The target is a bacterial proteasome subunit, or possibly one domain of it: MTFCVGIRVEEGVVALADTQIVLGSERISKQKLAALDYADDSLFAMTSGLRSVRDKSLTYLGEQLQDQSEPIDRMYKIVNMFGDQLRRVREEDGAALAEAGLRFNTNAIIGGGLHADPSPQLFYVYPQGNWIECAPDSPYFIIGRTTY

The starting binder is a 125-residue nanobody: QVQLQESGGGLVQAGGSLRLSCAASGHKYPFSLMGWFRQAPGKEREFVGAIASIGGSTSYADSVKDRFTISRDNAKNTVYLEMNNLKPEDTAVYYCAAAWYTWDDRSDPDDYAYWGQGTQVTVSS

Modelled complex:
Amino acid sequence: MTFCVGIRVEEGVVALADTQIVLGSERISKQKLAALDYADDSLFAMTSGLRSVRDKSLTYLGEQLQDQSEPIDRMYKIVNMFGDQLRRVREEDGAALAEAGLRFNTNAIIGGGLHADPSPQLFYVYPQGNWIECAPDSPYFIIGRTTY
Amino acid sequence: QVQLQESGGGLVQAGGSLRLSCAASGHKYPFSLMGWFRQAPGKEREFVGAIASIGGSTSYADSVKDRFTISRDNAKNTVYLEMNNLKPEDTAVYYCAAAWYTWDDRSDPDDYAYWGQGTQVTVSS
């Protein structure tokens, strides 16, 4: 059984994967939770679906963040970049995965705060790379599957 | 282009000490995680230890715990492996590795995006 949840609170974003909790600037990585140090800020990503899609999309994101001429100042721009990498992986590997009977169904939760962006944010990313931001009255997202 | 270059390997007597260094270049921001792996002839590559950039937290394989120490100098983009009380079973090629992301399980080589060429450590009895 595996699930991940992200929760937006006043002080930041809390991430939970199976056996661990992440609070604000404190990070506990799990095989489904990745903590990223970007400039002086901390972000996290959690994914569901195929490990290979997770690994390629996150690697591409890390490389793209390094290639920026100036630090990214808004969370949604980072989420857009991740969506771009997810679509790139789908173009590269999607047909081969389908031929092997594997589904391209990666979902992601991306959260954290940038010091240039005044509030911490939490985003859900669909397999097509489109996203939604959490609403104030529903400040959480969940990915994974429930117990049988 | 990111490059990792290990140095400090060599031949040492059992019970001796060595310090390995790994210099990283070609990146703007420090890697979130840097680690050391080793591979003895005929064996799979195994985790030695890793250090995170924020907080400086370290993780070690049980076989090297209390004998090896990892430290990091972010200003020099360099990670170090201090190896003490070396044993013949520590003989291996030691690889530096780096990742954009810190994971709770730091021992999976597939989570590291960049690798050095390796440096040979030989511990004679």

The site combines a helical face of the target, from Arg51 to Gln66, with a strand from Leu33 to Tyr38 and the acidic turn that follows. The nanobody's CDR1 and CDR2 loops meet the end of the strand, CDR1 also reaches the helix, and CDR3 spans both. Residues are numbered sequentially along each chain, not by an antibody convention. All structures and binding effects described here are computed, and none has been measured.

## Mutant 1: Y29N

Y29N, in CDR1, lowers predicted affinity. The binder's Tyr29 rests against target Tyr38, Ala39 and Gln66, and its backbone hydrogen-bonds to Gln66. Small, polar asparagine probably cannot cover the same surface, although the mutant's placement is too uncertain to show this.

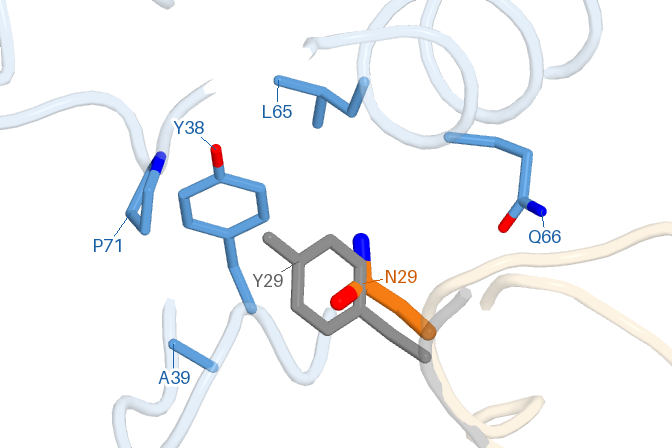
Y29N near target Tyr38, Ala39 and Gln66, with the old side chain gray, the new one orange and target residues blue. Dashes in these pictures mark polar contacts in a single prediction; the description keeps to bonds found in a majority of the models.

## Mutant 2: T102I, D110P, Y114H

The CDR3 edits T102I, D110P and Y114H are strongly disfavored by the calculation. Before them, binder Thr102 pairs backbone to backbone with target Ala35, Asp110 grazes target Arg51, and Tyr114 hydrogen-bonds to target Glu63. Proline could distort the loop and histidine may fall short of Glu63, but with no reliable model of the complex, the cause remains open.

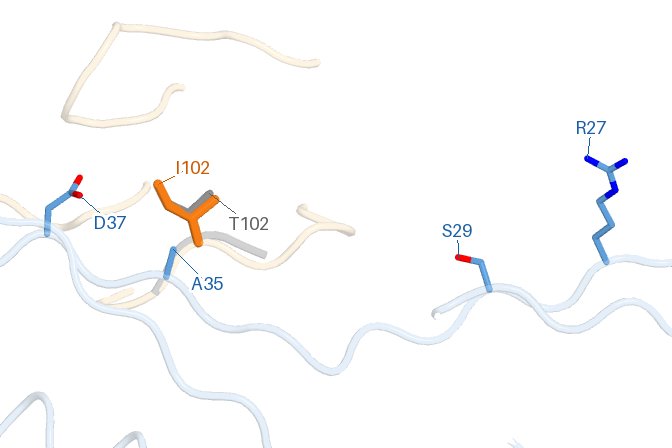
T102I beside target Ala35 and Asp37.

## Mutant 3: S32V

S32V, in CDR1, is expected to hurt binding. The binder's Ser32 hydrogen-bonds to target Asp37. The mutant cannot be placed reliably, but valine has no hydroxyl and would plausibly leave that carboxylate facing a nonpolar group.

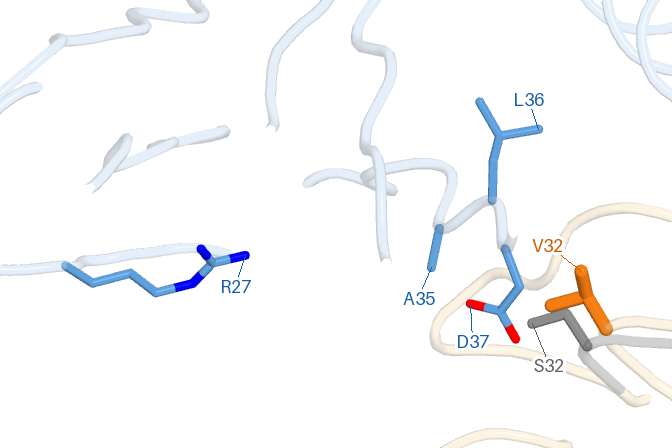
S32V next to target Leu36 and Asp37.

## Mutant 4: D108E

With D108E, in CDR3, predicted affinity is essentially unchanged. Binder Asp108 forms a salt bridge with target Arg51, whereas the longer glutamate finds no lasting partner. Either the bridge contributes little or new contacts compensate, with binder Tyr29 reaching target Pro71 and Ser32 bonding to the backbone of target Asp37.

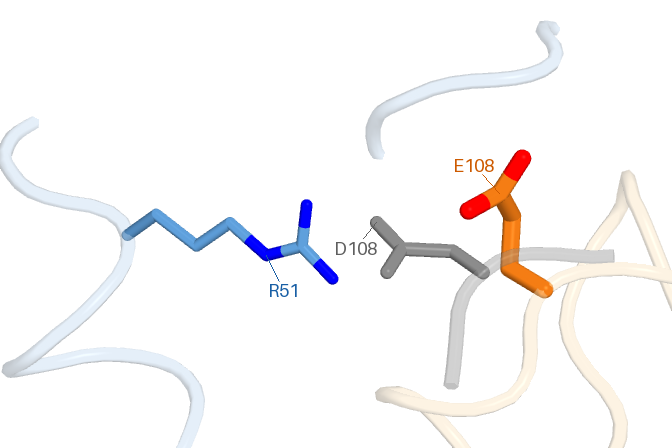
D108E and target Arg51.

## Mutant 5: Y29F, I54T, W100T

Combining Y29F, I54T and W100T decreases predicted affinity sharply. Binder Tyr29 loses its hydroxyl, Ile54 in CDR2 loses nonpolar bulk against target Asp37, and Trp100 in CDR3 loses the ring that covers target Gly62 and Gln66. The last is the biggest chemical change, but the edits cannot be separated and the binding geometry is unresolved.

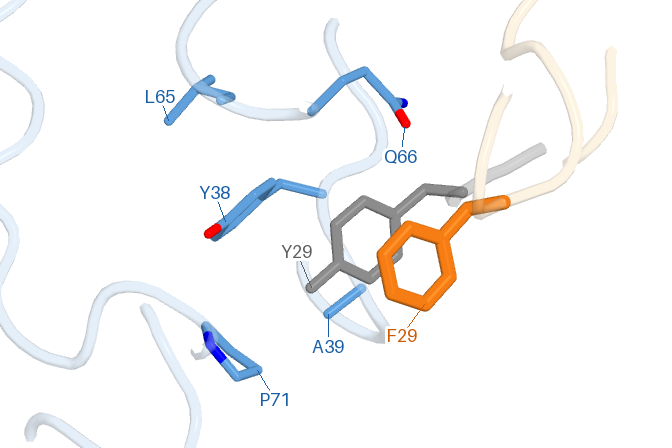
Y29F, overlaid on the earlier design's pose, near target Tyr38, Ala39 and Gln66.

## Mutant 6: K28G, W100F, D104V

The calculation heavily disfavors K28G, W100F and D104V together. In CDR1, Lys28 hydrogen-bonds to target Gln66 and the backbone of Gln68, while in CDR3, Asp104 lies against target Lys30. Glycine may loosen CDR1, phenylalanine offers a smaller ring to the helix, and valine removes a charge complementary to Lys30. No dependable complex emerges to distinguish these possibilities.

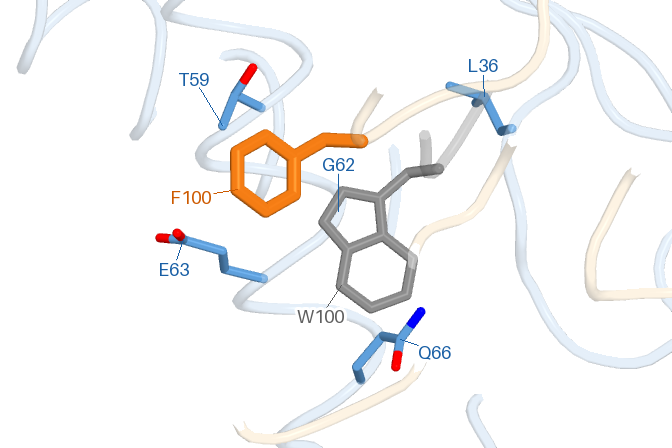
W100F beside target Gly62, Glu63 and Gln66.

## Mutant 7: S32R, W100L

S32R with W100L is expected to hurt considerably. Arginine could pair with target Asp37, but it may be too large for the place of binder Ser32. Leucine lacks the flat face that Trp100 presents to the target helix. Both explanations are tentative because the mutant has no well-defined position on the target.

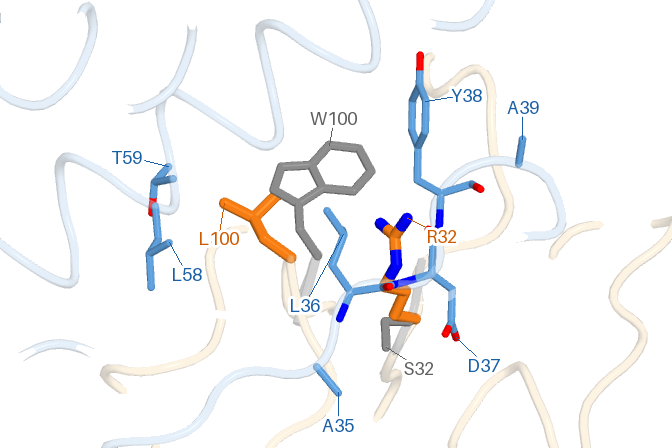
S32R and W100L, overlaid on the earlier design's pose, near target Asp37, Leu58 and Thr59.

## Mutant 8: A113S

A113S, in CDR3, makes no appreciable difference to predicted affinity. Binder Ala113 has no persistent contact, and serine only brushes target Thr59, as fits a position at the rim of the interface.

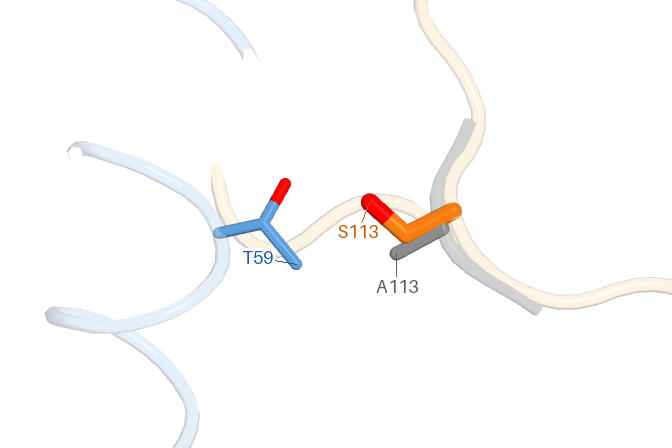
A113S near target Thr59.

## Mutant 9: S53V

S53V, in CDR2, is disfavored by the calculation. Binder Ser53 touches target Asp37 only lightly, so lost contacts hardly explain the result, and the mutant's placement is uncertain. A branched hydrophobic group may suit this acidic neighborhood poorly.

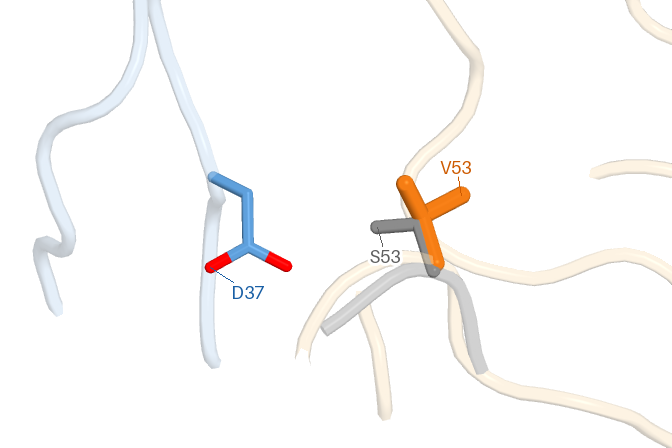
S53V beside target Asp37.

## Mutant 10: K28Q, Y101R

K28Q and Y101R together cause a large decrease in predicted affinity. Binder Tyr101, in CDR3, nestles against target Ala34, Leu36 and Leu58 and hydrogen-bonds to the backbone of Leu58 and Gly62. A charge among these nonpolar residues is probably costly. However, no reliable complex is obtained, and the edit to Lys28 could also disturb its bonds near the end of the helix.

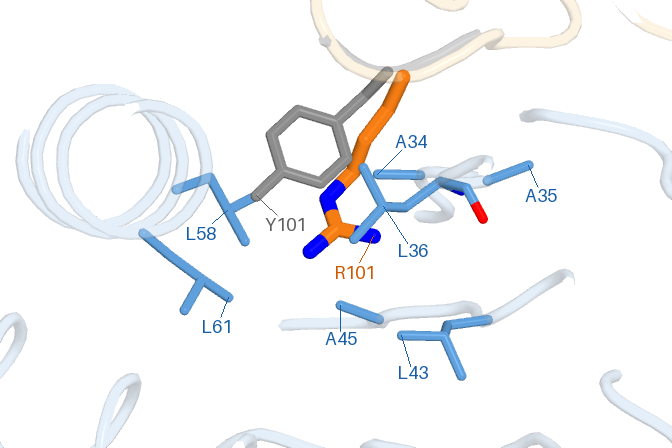
Y101R, overlaid on the earlier design's pose, among target Ala34, Leu36 and Leu58.

## Mutant 11: D104T

D104T leaves predicted affinity about level. Binder Asp104 leans on target Lys30, and threonine settles against target Leu33 instead, which suggests that the negative charge is dispensable. The starting nanobody remains the best design so far.

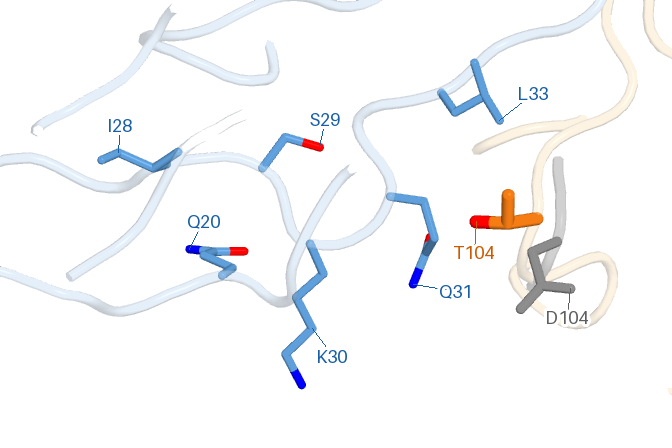
D104T near target Lys30 and Leu33.

## Mutant 12: I54R, T102S

With I54R and T102S, predicted affinity increases. Where Ile54 merely rests on target Asp37, the binder's new Arg54 forms a salt bridge and a backbone hydrogen bond with it. The arginine also hydrogen-bonds to target Ser42 and the backbone of Asp40 and Asp41. Binder Ser102 preserves the backbone pairing with target Ala35.

A long, positive side chain suits this acidic turn and is the likelier source of the gain, although neither edit is tested alone. Both are carried forward.

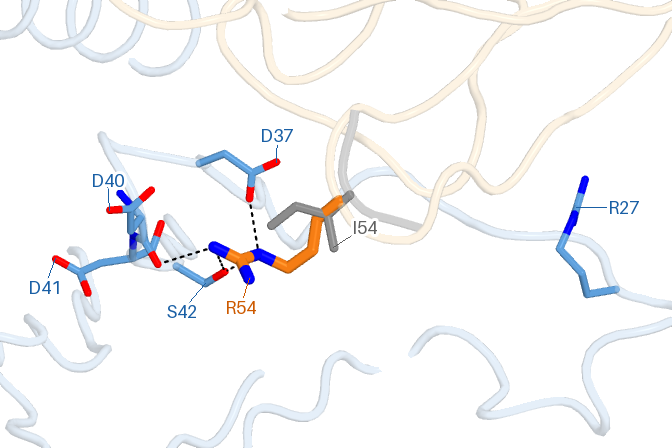
I54R among target Asp37, Asp40, Asp41 and Ser42.

## Mutant 13: S53A, Y101K

Adding S53A and Y101K is expected to hurt badly. In the best design so far, binder Ser53 hydrogen-bonds to target Asp37, which alanine cannot do. Lysine, like arginine earlier, would bring a charge to the nonpolar patch occupied by binder Tyr101. The mutant cannot be positioned with confidence, and either edit may contribute.

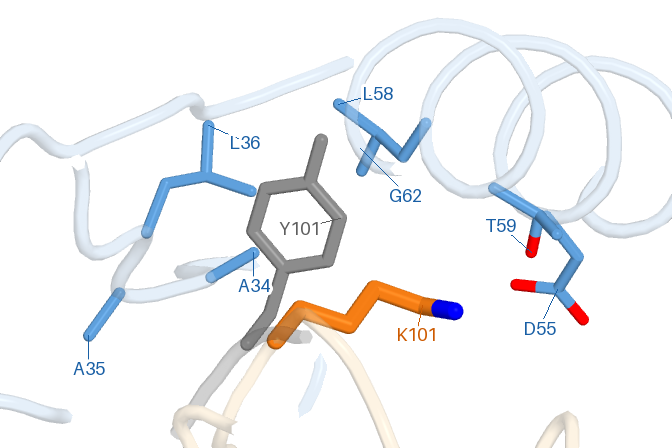
Y101K near target Ala34, Leu36 and Leu58.

## Mutant 14: S32T, W103T, P109K

S32T, W103T and P109K are jointly favored by the calculation. Binder Thr32 keeps serine's hydrogen bond to the backbone of target Asp37 and fits more closely against that residue. In CDR3, Trp103 touches target Leu33, Ala34, Arg54 and Leu58, while threonine retains only Ala34. Neither proline nor lysine at binder position 109 makes a steady contact.

Elsewhere, binder Asp108 gains a salt bridge to target Arg27 and Trp100 reaches target Thr59. Binder Arg54 loses its salt bridge and backbone bond to Asp37, and Tyr101 its bond to Leu58. These mixed changes do not clearly explain the gain. All three edits are kept.

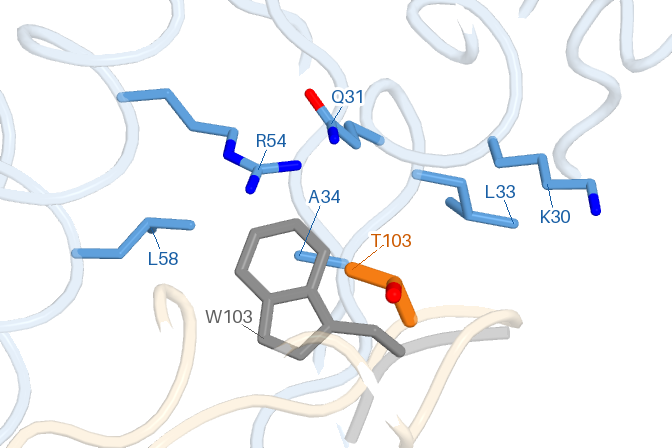
W103T near target Leu33, Ala34, Arg54 and Leu58.

## Mutant 15: S53R

S53R raises predicted affinity. Serine only skims target Asp37, but arginine lies along it, hydrogen-bonds to the backbone of target Ala39 and forms a salt bridge with target Asp40. Binder Arg54 regains its bridge to Asp37, and Thr32 shifts its bond to that residue's side chain, while binder Asp108 loses target Arg27.

Unlike valine at this position, arginine offers reach and opposite charge, which probably accounts for the gain. This mutant becomes the best design so far.

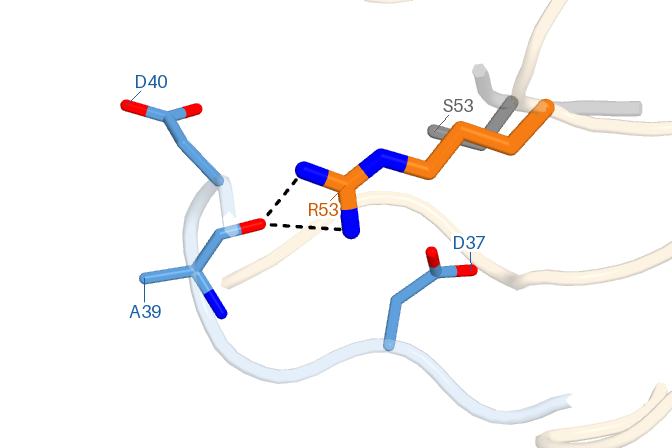
S53R with target Asp37, Ala39 and Asp40.

## Mutant 16: W100Y

W100Y is expected to hurt. Tyrosine keeps the contacts of binder Trp100 with target Gly62 and Gln66 and adds Glu63, so no lost partner explains the decrease. The broader indole may better cover the helix where glycine leaves it flat, a reading consistent with the earlier threonine, phenylalanine and leucine mutants.

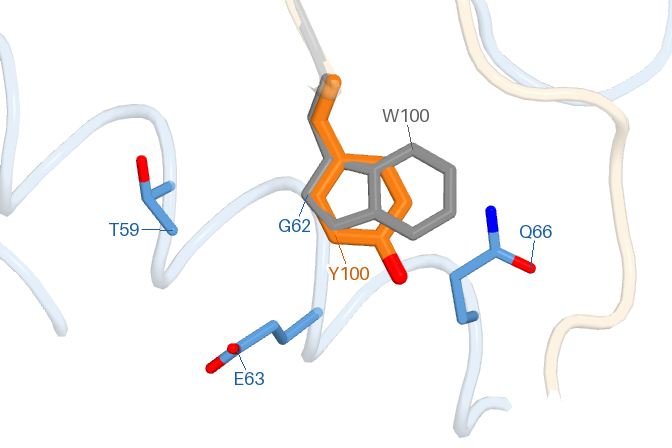
W100Y against target Gly62, Glu63 and Gln66.

## Mutant 17: R53G, W100Y, D105W

Predicted affinity decreases with R53G, W100Y and D105W. Glycine gives up binder Arg53's bonds to target Ala39 and Asp40, and Tyr100 sits as it does in the previous mutant. At CDR3 position 105, a faint contact with target Gln31 becomes an equally faint one with Lys30. W100Y is unfavorable on its own, so the share of the other edits is unclear.

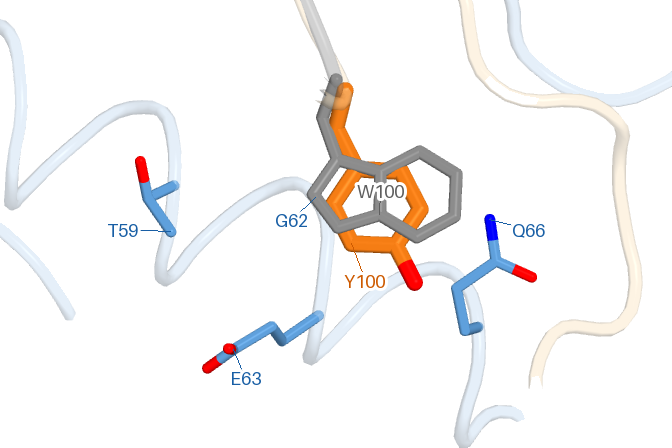
W100Y, in the combined mutant, beside target Gly62, Glu63 and Gln66.

## Mutant 18: Y101T

Y101T is strongly disfavored by the calculation. Threonine still touches target Ala34, Leu36 and Leu58, but lacks the hydrogen bond that binder Tyr101 now makes to target Asp55. It probably also fills the space between strand and helix poorly. With the arginine and lysine mutants, this points to a need for a large, uncharged ring with a polar tip.

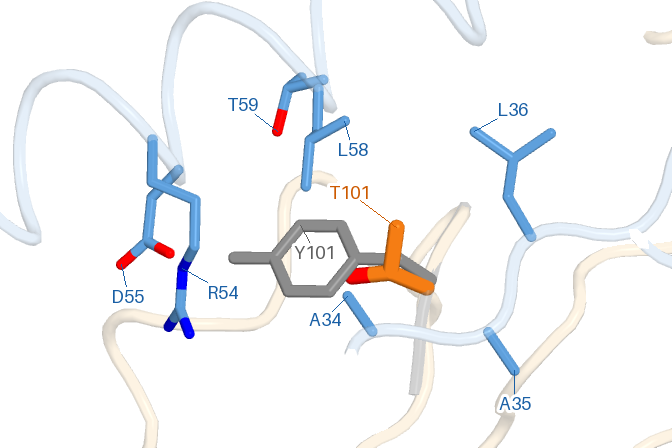
Y101T among target Ala34, Leu36, Asp55 and Leu58.

## What the target wants

The best design overall is mutant 15, which carries S32T, R53 and R54 (from S53R and I54R), T102S, W103T and P109K. Its interface is modelled with confidence, and its predicted affinity is far above that of the start.

Final sequence: QVQLQESGGGLVQAGGSLRLSCAASGHKYPFTLMGWFRQAPGKEREFVGAIARRGGSTSYADSVKDRFTISRDNAKNTVYLEMNNLKPEDTAVYYCAAAWYSTDDRSDKDDYAYWGQGTQVTVSS

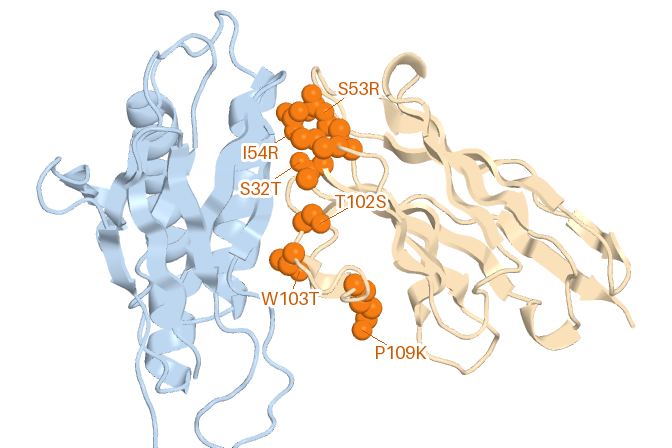
The final complex, with the target pale blue, the binder pale orange and side chains that differ from the start as orange spheres.

The predictions favor long, positive side chains at binder positions 53 and 54, facing the target's acidic stretch from Asp37 to Asp41, with a small hydroxyl residue at binder position 32. They also favor keeping the binder's aromatic contacts: Tyr101 on target Ala34, Leu36 and Leu58, Trp100 over target Gly62 and Gln66, and Tyr29 against target Tyr38 and Ala39.

Binder position 102 pairs with target Ala35 through its backbone and accepts serine or threonine. The salt bridges from binder Asp111 to target Arg51 and Arg54 persist in the final model, but are never tested by an edit. Binder positions 104, 108 and 113 tolerate the modest changes tried, and position 103 does not appear to need a large ring.

The predictions argue against a small or charged residue at binder position 101, anything smaller than tryptophan at 100, asparagine at 29, and valine beside target Asp37 at 32 or 53.